The binder covered a patch on a cupin from Neomicrococcus that ran from the end of a helix, through an exposed loop, and across neighbouring β-strands carrying a mixture of polar, charged and aliphatic side chains.

Target sequence: MTKQSQEQVDRYIALMERQTSEGPTKHAVHELVRDGQLSQLLVYLAEGGQLSDHPKPPAAALQVLRGTITVAWTGENGVAQQEEIATGDLFVLPNAVHNVSPLGGAACFLLTRVVA

Starting sequence of the 72-residue minibinder: MSQRERIKAKMVRMLKTDPDFKGGVEKVRANPKDFEYLVPDLTNDFYAMERGISKAELREIAKEAVRQVLAD

Co-folded model of the target and the binder:
């Protein structure tokens, strides 16, 4: 089974919204695709939440599905960098430690990664 | 160090340093029922990051990690 319907994705988003409104954390992660080295995660950030970086796989990109996020990282020369990514936008994550936070309310994005 | 021990150490570090998971630990201290919600939250986060280990085993490691941090 390789298809995830929009209705199924929307149900996961609703569950993550409930999880973050009722539970002890303000972010939620659900892996939609685990196919060898290919990983796709659905990530929900409630207002005030964030996703802090773990050591990351060699490549990752995201597309914002709802709301807007800020991605912050340290650039090549040690200079702080950030980008605001709006609904529909694609962003290739830097190969650096980074943090992701919602801007102006809750946000949800699809993170695609190559994992070892 | 075994894969299990490495993952548990990462979980403990995250519970102590990540603002969201730190906040989750404090909620469990205030309301022990939230243990039942914090453990799945931590499990799902690590299942997305780790390979070669079942979700069921990650859940058991997460219980141990949360209990360790609560005991500190």

All structures were computed, and the effect of each substitution was inferred from the modelled interface rather than measured. Each round altered the best design so far, called the reference, and was compared with it. Substitutions always refer to the binder.

## Round 1: Gly24Ala and Pro40Ile

Gly24Ala and Pro40Ile together were predicted to improve binding, and the variant became the reference. In helix 2, Gly24 had only grazed target Pro24, whereas alanine packed against it. Binder Lys27 gained a hydrogen bond to that proline's backbone, while binder Leu38 lost its packing there. Position 40, in helix 3, made no steady contact either way. The added methyl group and the removal of a helix-straining proline were both plausible contributors.

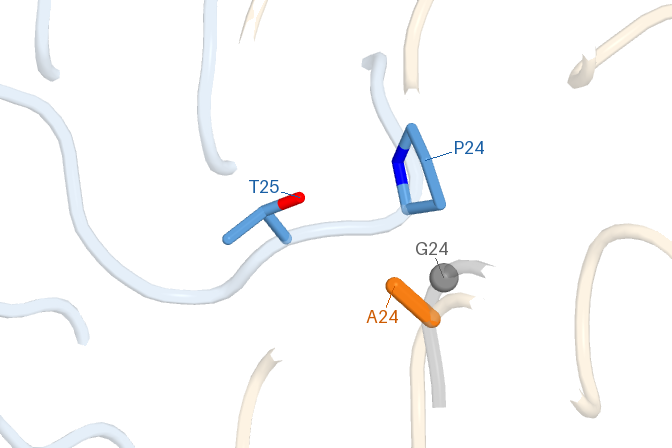
Gly24Ala near target Pro24 and Thr25, with old side chains in gray, new ones in orange and target residues in blue. Only one of the repeated predictions is pictured each time, with dashes for its possible hydrogen bonds; the text follows the consensus of the predictions, so the two can differ.

## Round 2: Tyr37Phe and Arg51Tyr

Combining Tyr37Phe with Arg51Tyr was expected to reduce affinity. Either ring at helix 3 position 37 packed on target Pro24. Arg51, in the loop after that helix, had formed a salt bridge with target Glu31 and lain against target Arg34, despite the like charges of Arg34 and nearby Arg113. Tyrosine made no lasting contact, and binder Tyr47 also lost its hold on Arg34, making position 51 the likelier cause.

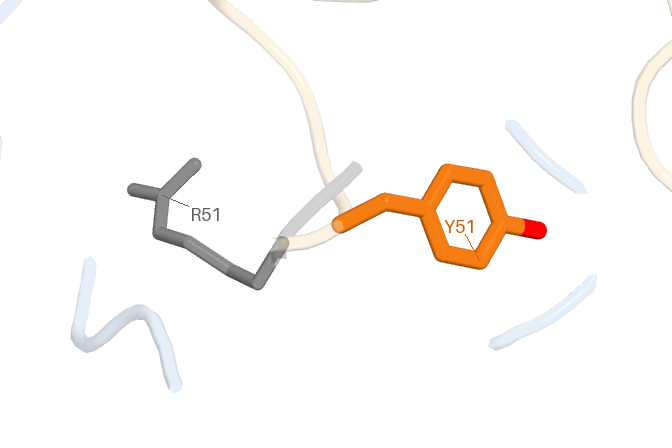
Arg51Tyr, with the old binder laid onto the new pose and no target residue close enough to draw.

## Round 3: Asp45Val

Asp45Val left predicted binding essentially unchanged and was not retained. In the reference, this helix 3 aspartate only brushed target His27, Val29 and Leu51, and valine stayed similarly marginal. Contacts gained elsewhere, with target Gly23, Pro24 and Arg34, brought no evident benefit.

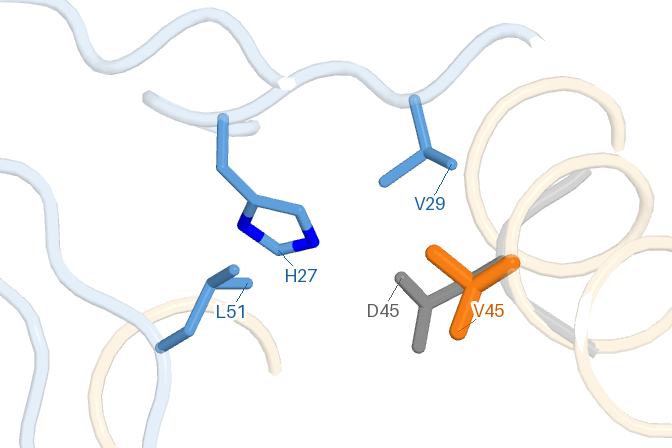
Asp45Val beside target His27, Val29 and Leu51.

## Round 4: Asp20Tyr and Arg51Glu

Asp20Tyr with Arg51Glu was predicted to impair binding severely. No reliable pose emerged. Asp20, in helix 2, had nestled against target Lys26, His27 and Gly49, hydrogen-bonding to His27 and the Gln50 backbone. Tyrosine may have been too bulky there, while glutamate at 51 may have been repelled by target Glu31.

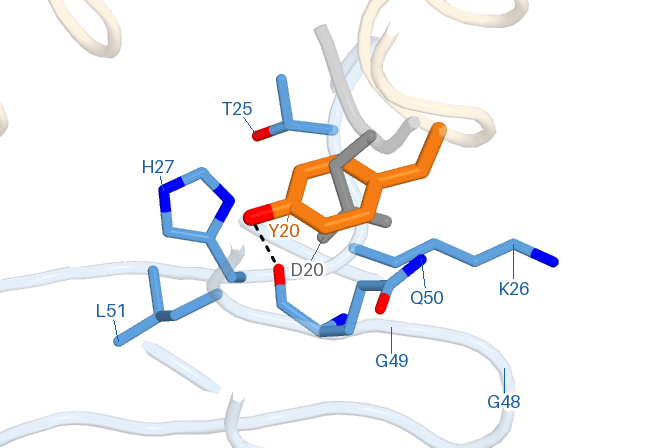
Asp20Tyr among target Lys26, His27, Gly49 and Gln50.

## Round 5: Glu50Gln

Glu50Gln was expected to reduce affinity. The loop glutamate had scarcely reached target Arg34, whereas the glutamine variant made a backbone hydrogen bond to it, so the contacts did not explain the decline. Lost long-range attraction to the target's arginines was one possibility.

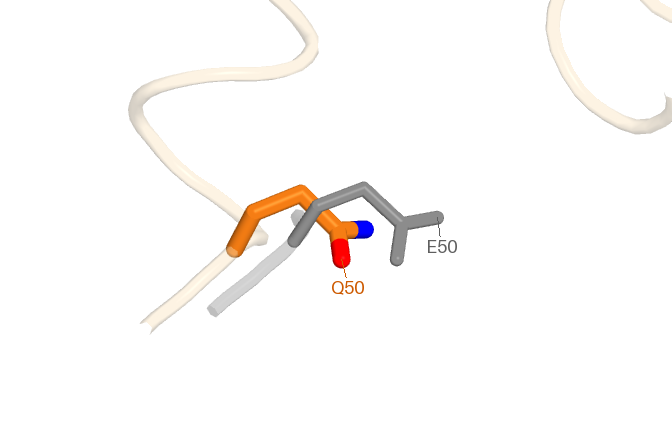
Glu50Gln, with no target residue near enough to show.

## Round 6: Asp18Asn

The substitution Asp18Asn was predicted to diminish binding. Asp18, in the loop before helix 2, had hydrogen-bonded to target Ser52, which asparagine hardly contacted. A charged carboxylate was probably a better acceptor for the serine hydroxyl than a similarly sized amide.

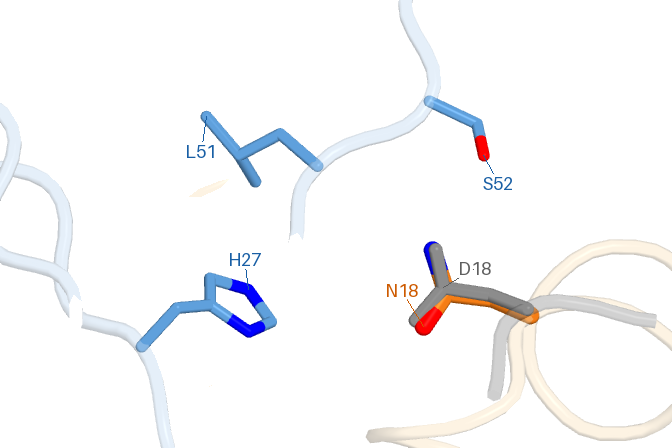
Asp18Asn near target His27, Leu51 and Ser52.

## Round 7: Arg51Ser

Arg51Ser alone was expected to reduce affinity sharply. The complex could no longer be modelled with confidence. Short, neutral serine presumably could replace neither the salt bridge to target Glu31 nor the packing on target Arg34, which marked the arginine as an anchor.

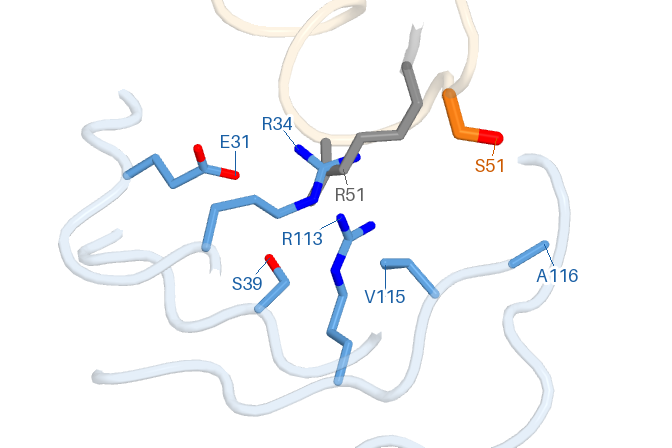
Arg51Ser facing target Glu31, Arg34 and Arg113.

## Round 8: Asp45Asn and Arg51Asp

Together, Asp45Asn and Arg51Asp were predicted to impair binding. Asn45 gained a hydrogen bond to target His54. Asp51 left the arginine's partners for target Pro58, Val115 and Ala116, while binder Tyr47 moved from target Arg34 to Glu31. These changes suggested a shifted pose whose new contacts did not repay the lost salt bridge.

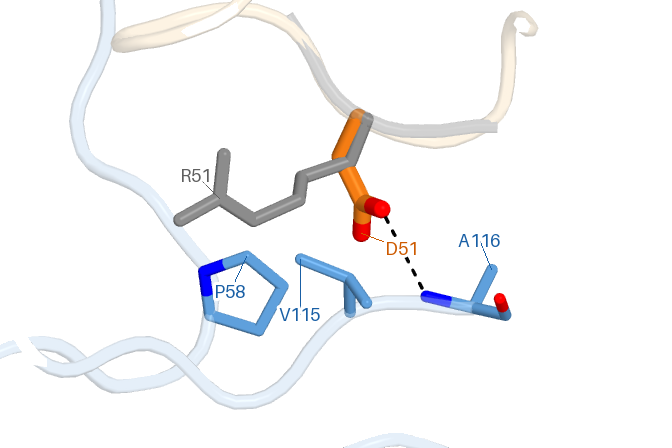
Arg51Asp near target Pro58, Val115 and Ala116, with the old binder laid onto the new pose.

## Round 9: Asn44Trp and Tyr47Pro

Asn44Trp and Tyr47Pro, both in helix 3, were predicted to diminish binding greatly. No dependable pose was found. Asn44 had only skimmed target Val29, whereas Tyr47 had packed on target Arg34 and hydrogen-bonded to it through its own backbone. Proline may have distorted the helix, although crowding by tryptophan could also have been responsible.

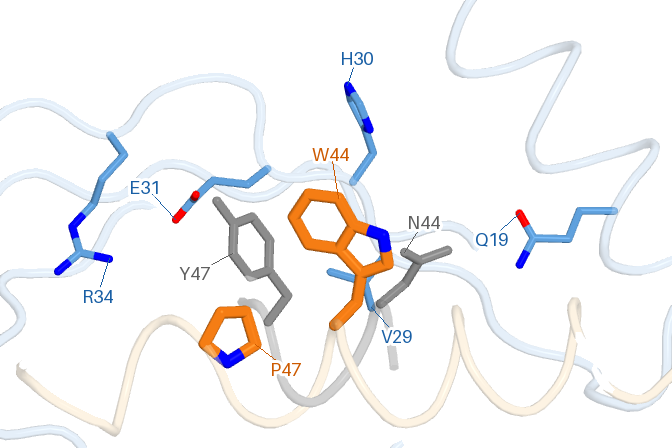
Asn44Trp and Tyr47Pro near target Val29, Glu31 and Arg34.

## Round 10: Asp45Glu

Asp45Glu was expected to enhance affinity and was carried into the reference. Glutamate turned a glancing contact into a hydrogen bond with target His27. Aspartate had made this bond in the starting design but not in the reference, so the extra methylene probably brought the histidine within easier reach.

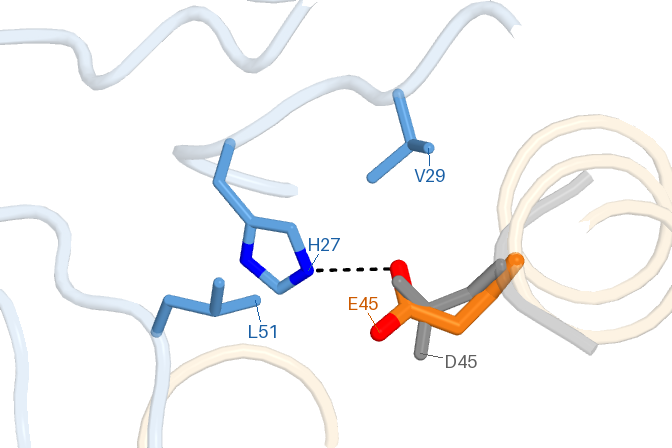
Asp45Glu beside target His27, Val29 and Leu51.

## Round 11: Lys27Glu and Asp34Leu

The pair Lys27Glu and Asp34Leu was predicted to boost binding, and both entered the reference. Glu27, in helix 2, kept the lysine's packing on target Pro24 but lost its hydrogen bond. Leu34, in helix 3, packed on that proline where aspartate had barely reached it. Binder Val28 joined them, and binder Tyr37 gained contact with target Glu22. A more hydrophobic enclosure of the proline was a plausible explanation, though neither substitution was tested alone.

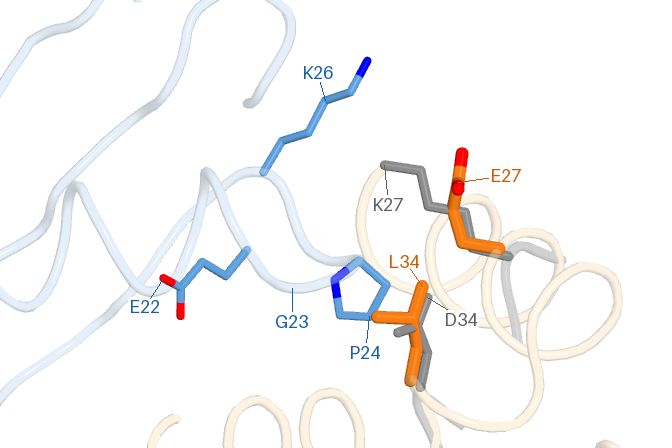
Lys27Glu and Asp34Leu around target Glu22, Gly23, Pro24 and Lys26.

## Round 12: Pro19Arg and Asp41Phe

Pro19Arg with Asp41Phe was expected to reduce affinity. Arg19, at the start of helix 2, kept the proline's packing on target Gln50 and added hydrogen bonds to the target backbone at Gly48 and Gly49. In helix 3, Phe41 spread over the target from Gln19 to Ala28 but gave up the aspartate's hydrogen bonds to Gln19 and Thr25. Losing those bonds, or the rigidity of binder Pro19, may have outweighed the wider contact.

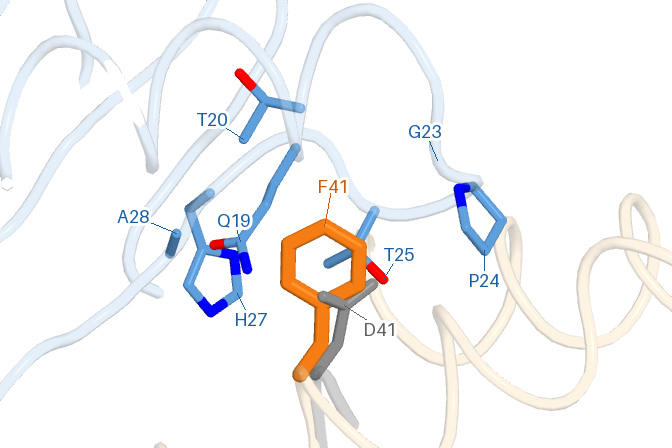
Asp41Phe against target Gln19, Pro24, Thr25 and Ala28.

## Round 13: Glu45Asp and Arg51Gln

Glu45Asp and Arg51Gln were predicted to impair binding markedly. Asp45 preserved the hydrogen bond to target His27. Gln51 hydrogen-bonded to target Arg34 but lost the salt bridge to Glu31, and binder Tyr47 stopped packing on Arg34. The missing positive charge probably mattered most, although the reversion at 45 may have contributed.

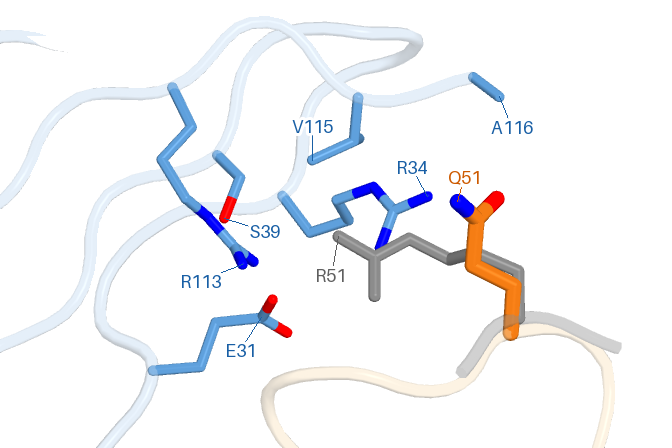
Arg51Gln facing target Glu31, Arg34 and Arg113.

## Round 14: Leu34Trp

Leu34Trp was predicted to diminish binding. Tryptophan extended the leucine's contact with target Pro24 to Glu22 and Gly23, but binder Tyr37 lost those same residues and binder Val28 lost Pro24. The large indole apparently displaced its neighbours.

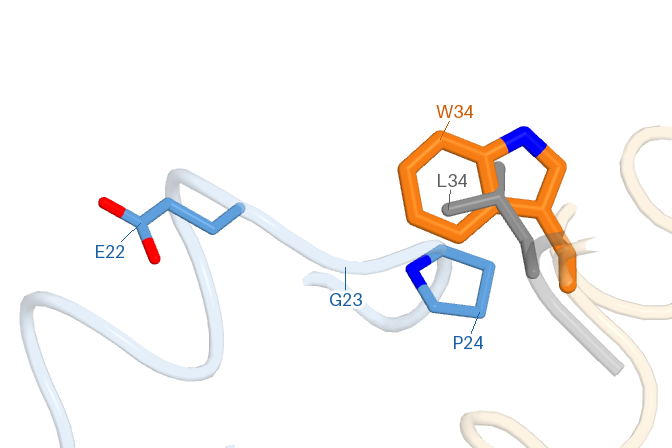
Leu34Trp against target Glu22, Gly23 and Pro24.

## Round 15: Asp20Glu

Lengthening a side chain through Asp20Glu was expected to reduce affinity. Glutamate kept the hydrogen bonds to target His27 and Gln50 and added one to the Lys26 backbone, but no longer packed on Gly49 or Gln50. Binder Pro19, Ala24 and Val28 each lost packing too, suggesting that the extra length nudged helix 2 out of place.

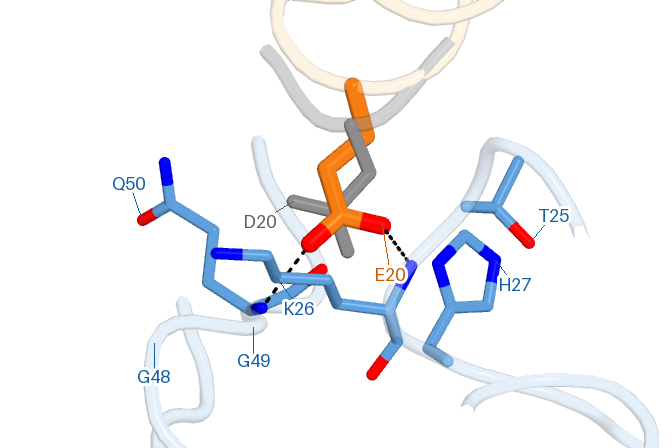
Asp20Glu among target Lys26, His27, Gly49 and Gln50.

## Round 16: Phe21Lys and Leu38Val

Phe21Lys and Leu38Val together were predicted to impair binding severely. Phe21, in helix 2, had packed on target Thr25 and His27, whereas lysine offered only a hydrogen bond to His27. Val38, in helix 3, packed on target Pro24, which leucine had merely grazed. Binder Asp20 shifted from target Gly49 and Gln50 towards Thr25 and Lys26. Loss of the aromatic ring seemed the likelier cause.

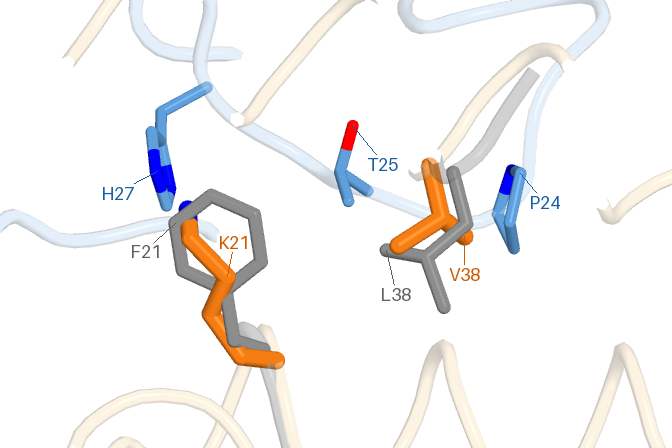
Phe21Lys and Leu38Val near target Pro24, Thr25 and His27.

## Round 17: Phe21Lys and Ala24Glu

Pairing Phe21Lys with Ala24Glu was expected to reduce affinity greatly. Glu24 kept the alanine's packing on target Pro24 and Thr25 and added a hydrogen bond to Thr25. Lys21, however, hardly reached Thr25, and both it and binder Asp20 lost target His27. The shared outcome of the Lys21 variants implicated the phenylalanine without isolating it.

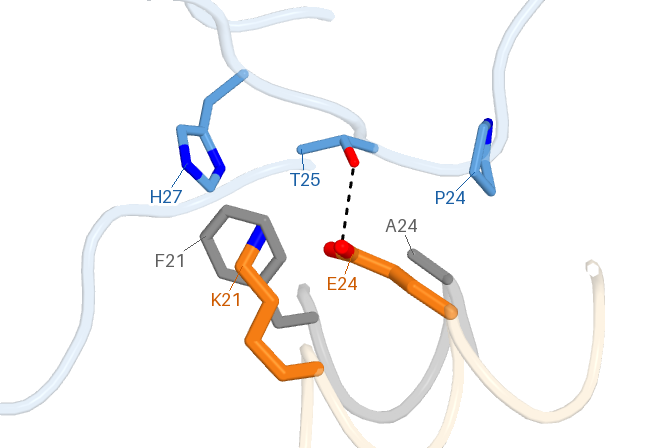
Ala24Glu and Phe21Lys near target Pro24, Thr25 and His27.

## The resulting interface

The best design was the reference from round 11, carrying Gly24Ala, Lys27Glu, Asp34Leu, Pro40Ile and Asp45Glu. Its interface was modelled confidently, and its predicted binding was far better than that of the starting design.

Final sequence: MSQRERIKAKMVRMLKTDPDFKGAVEEVRANPKLFEYLVIDLTNEFYAMERGISKAELREIAKEAVRQVLAD

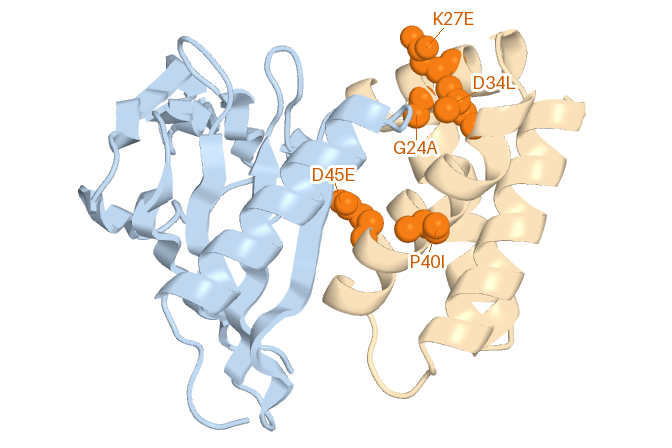
The final complex, with the target in pale blue, the binder in pale orange and side chains differing from the start as orange spheres.

The predictions favored a snug, largely nonpolar cradle for target Pro24, formed by binder Ala24, Val28, Leu34 and Tyr37 with Glu27 alongside, and an aromatic Phe21 over target Thr25 and His27. They also favored carboxylates of matched length: binder Asp20 and Glu45 at target His27, Asp18 near target Ser52 and, less certainly, Asp41 at target Gln19 and Thr25. At the other end, they favored binder Arg51 paired with target Glu31, beside an intact helix 3 that held Tyr47 against target Arg34 and Ala48 against target Leu41 and Arg113.

The models argued against replacing binder Arg51, neutralizing Asp18 or Glu50, or enlarging Asp20 or Leu34. On evidence from paired substitutions only, they also disfavored lysine at 21 and proline at 47. A new contact seldom helped predicted binding when it cost neighbouring residues theirs.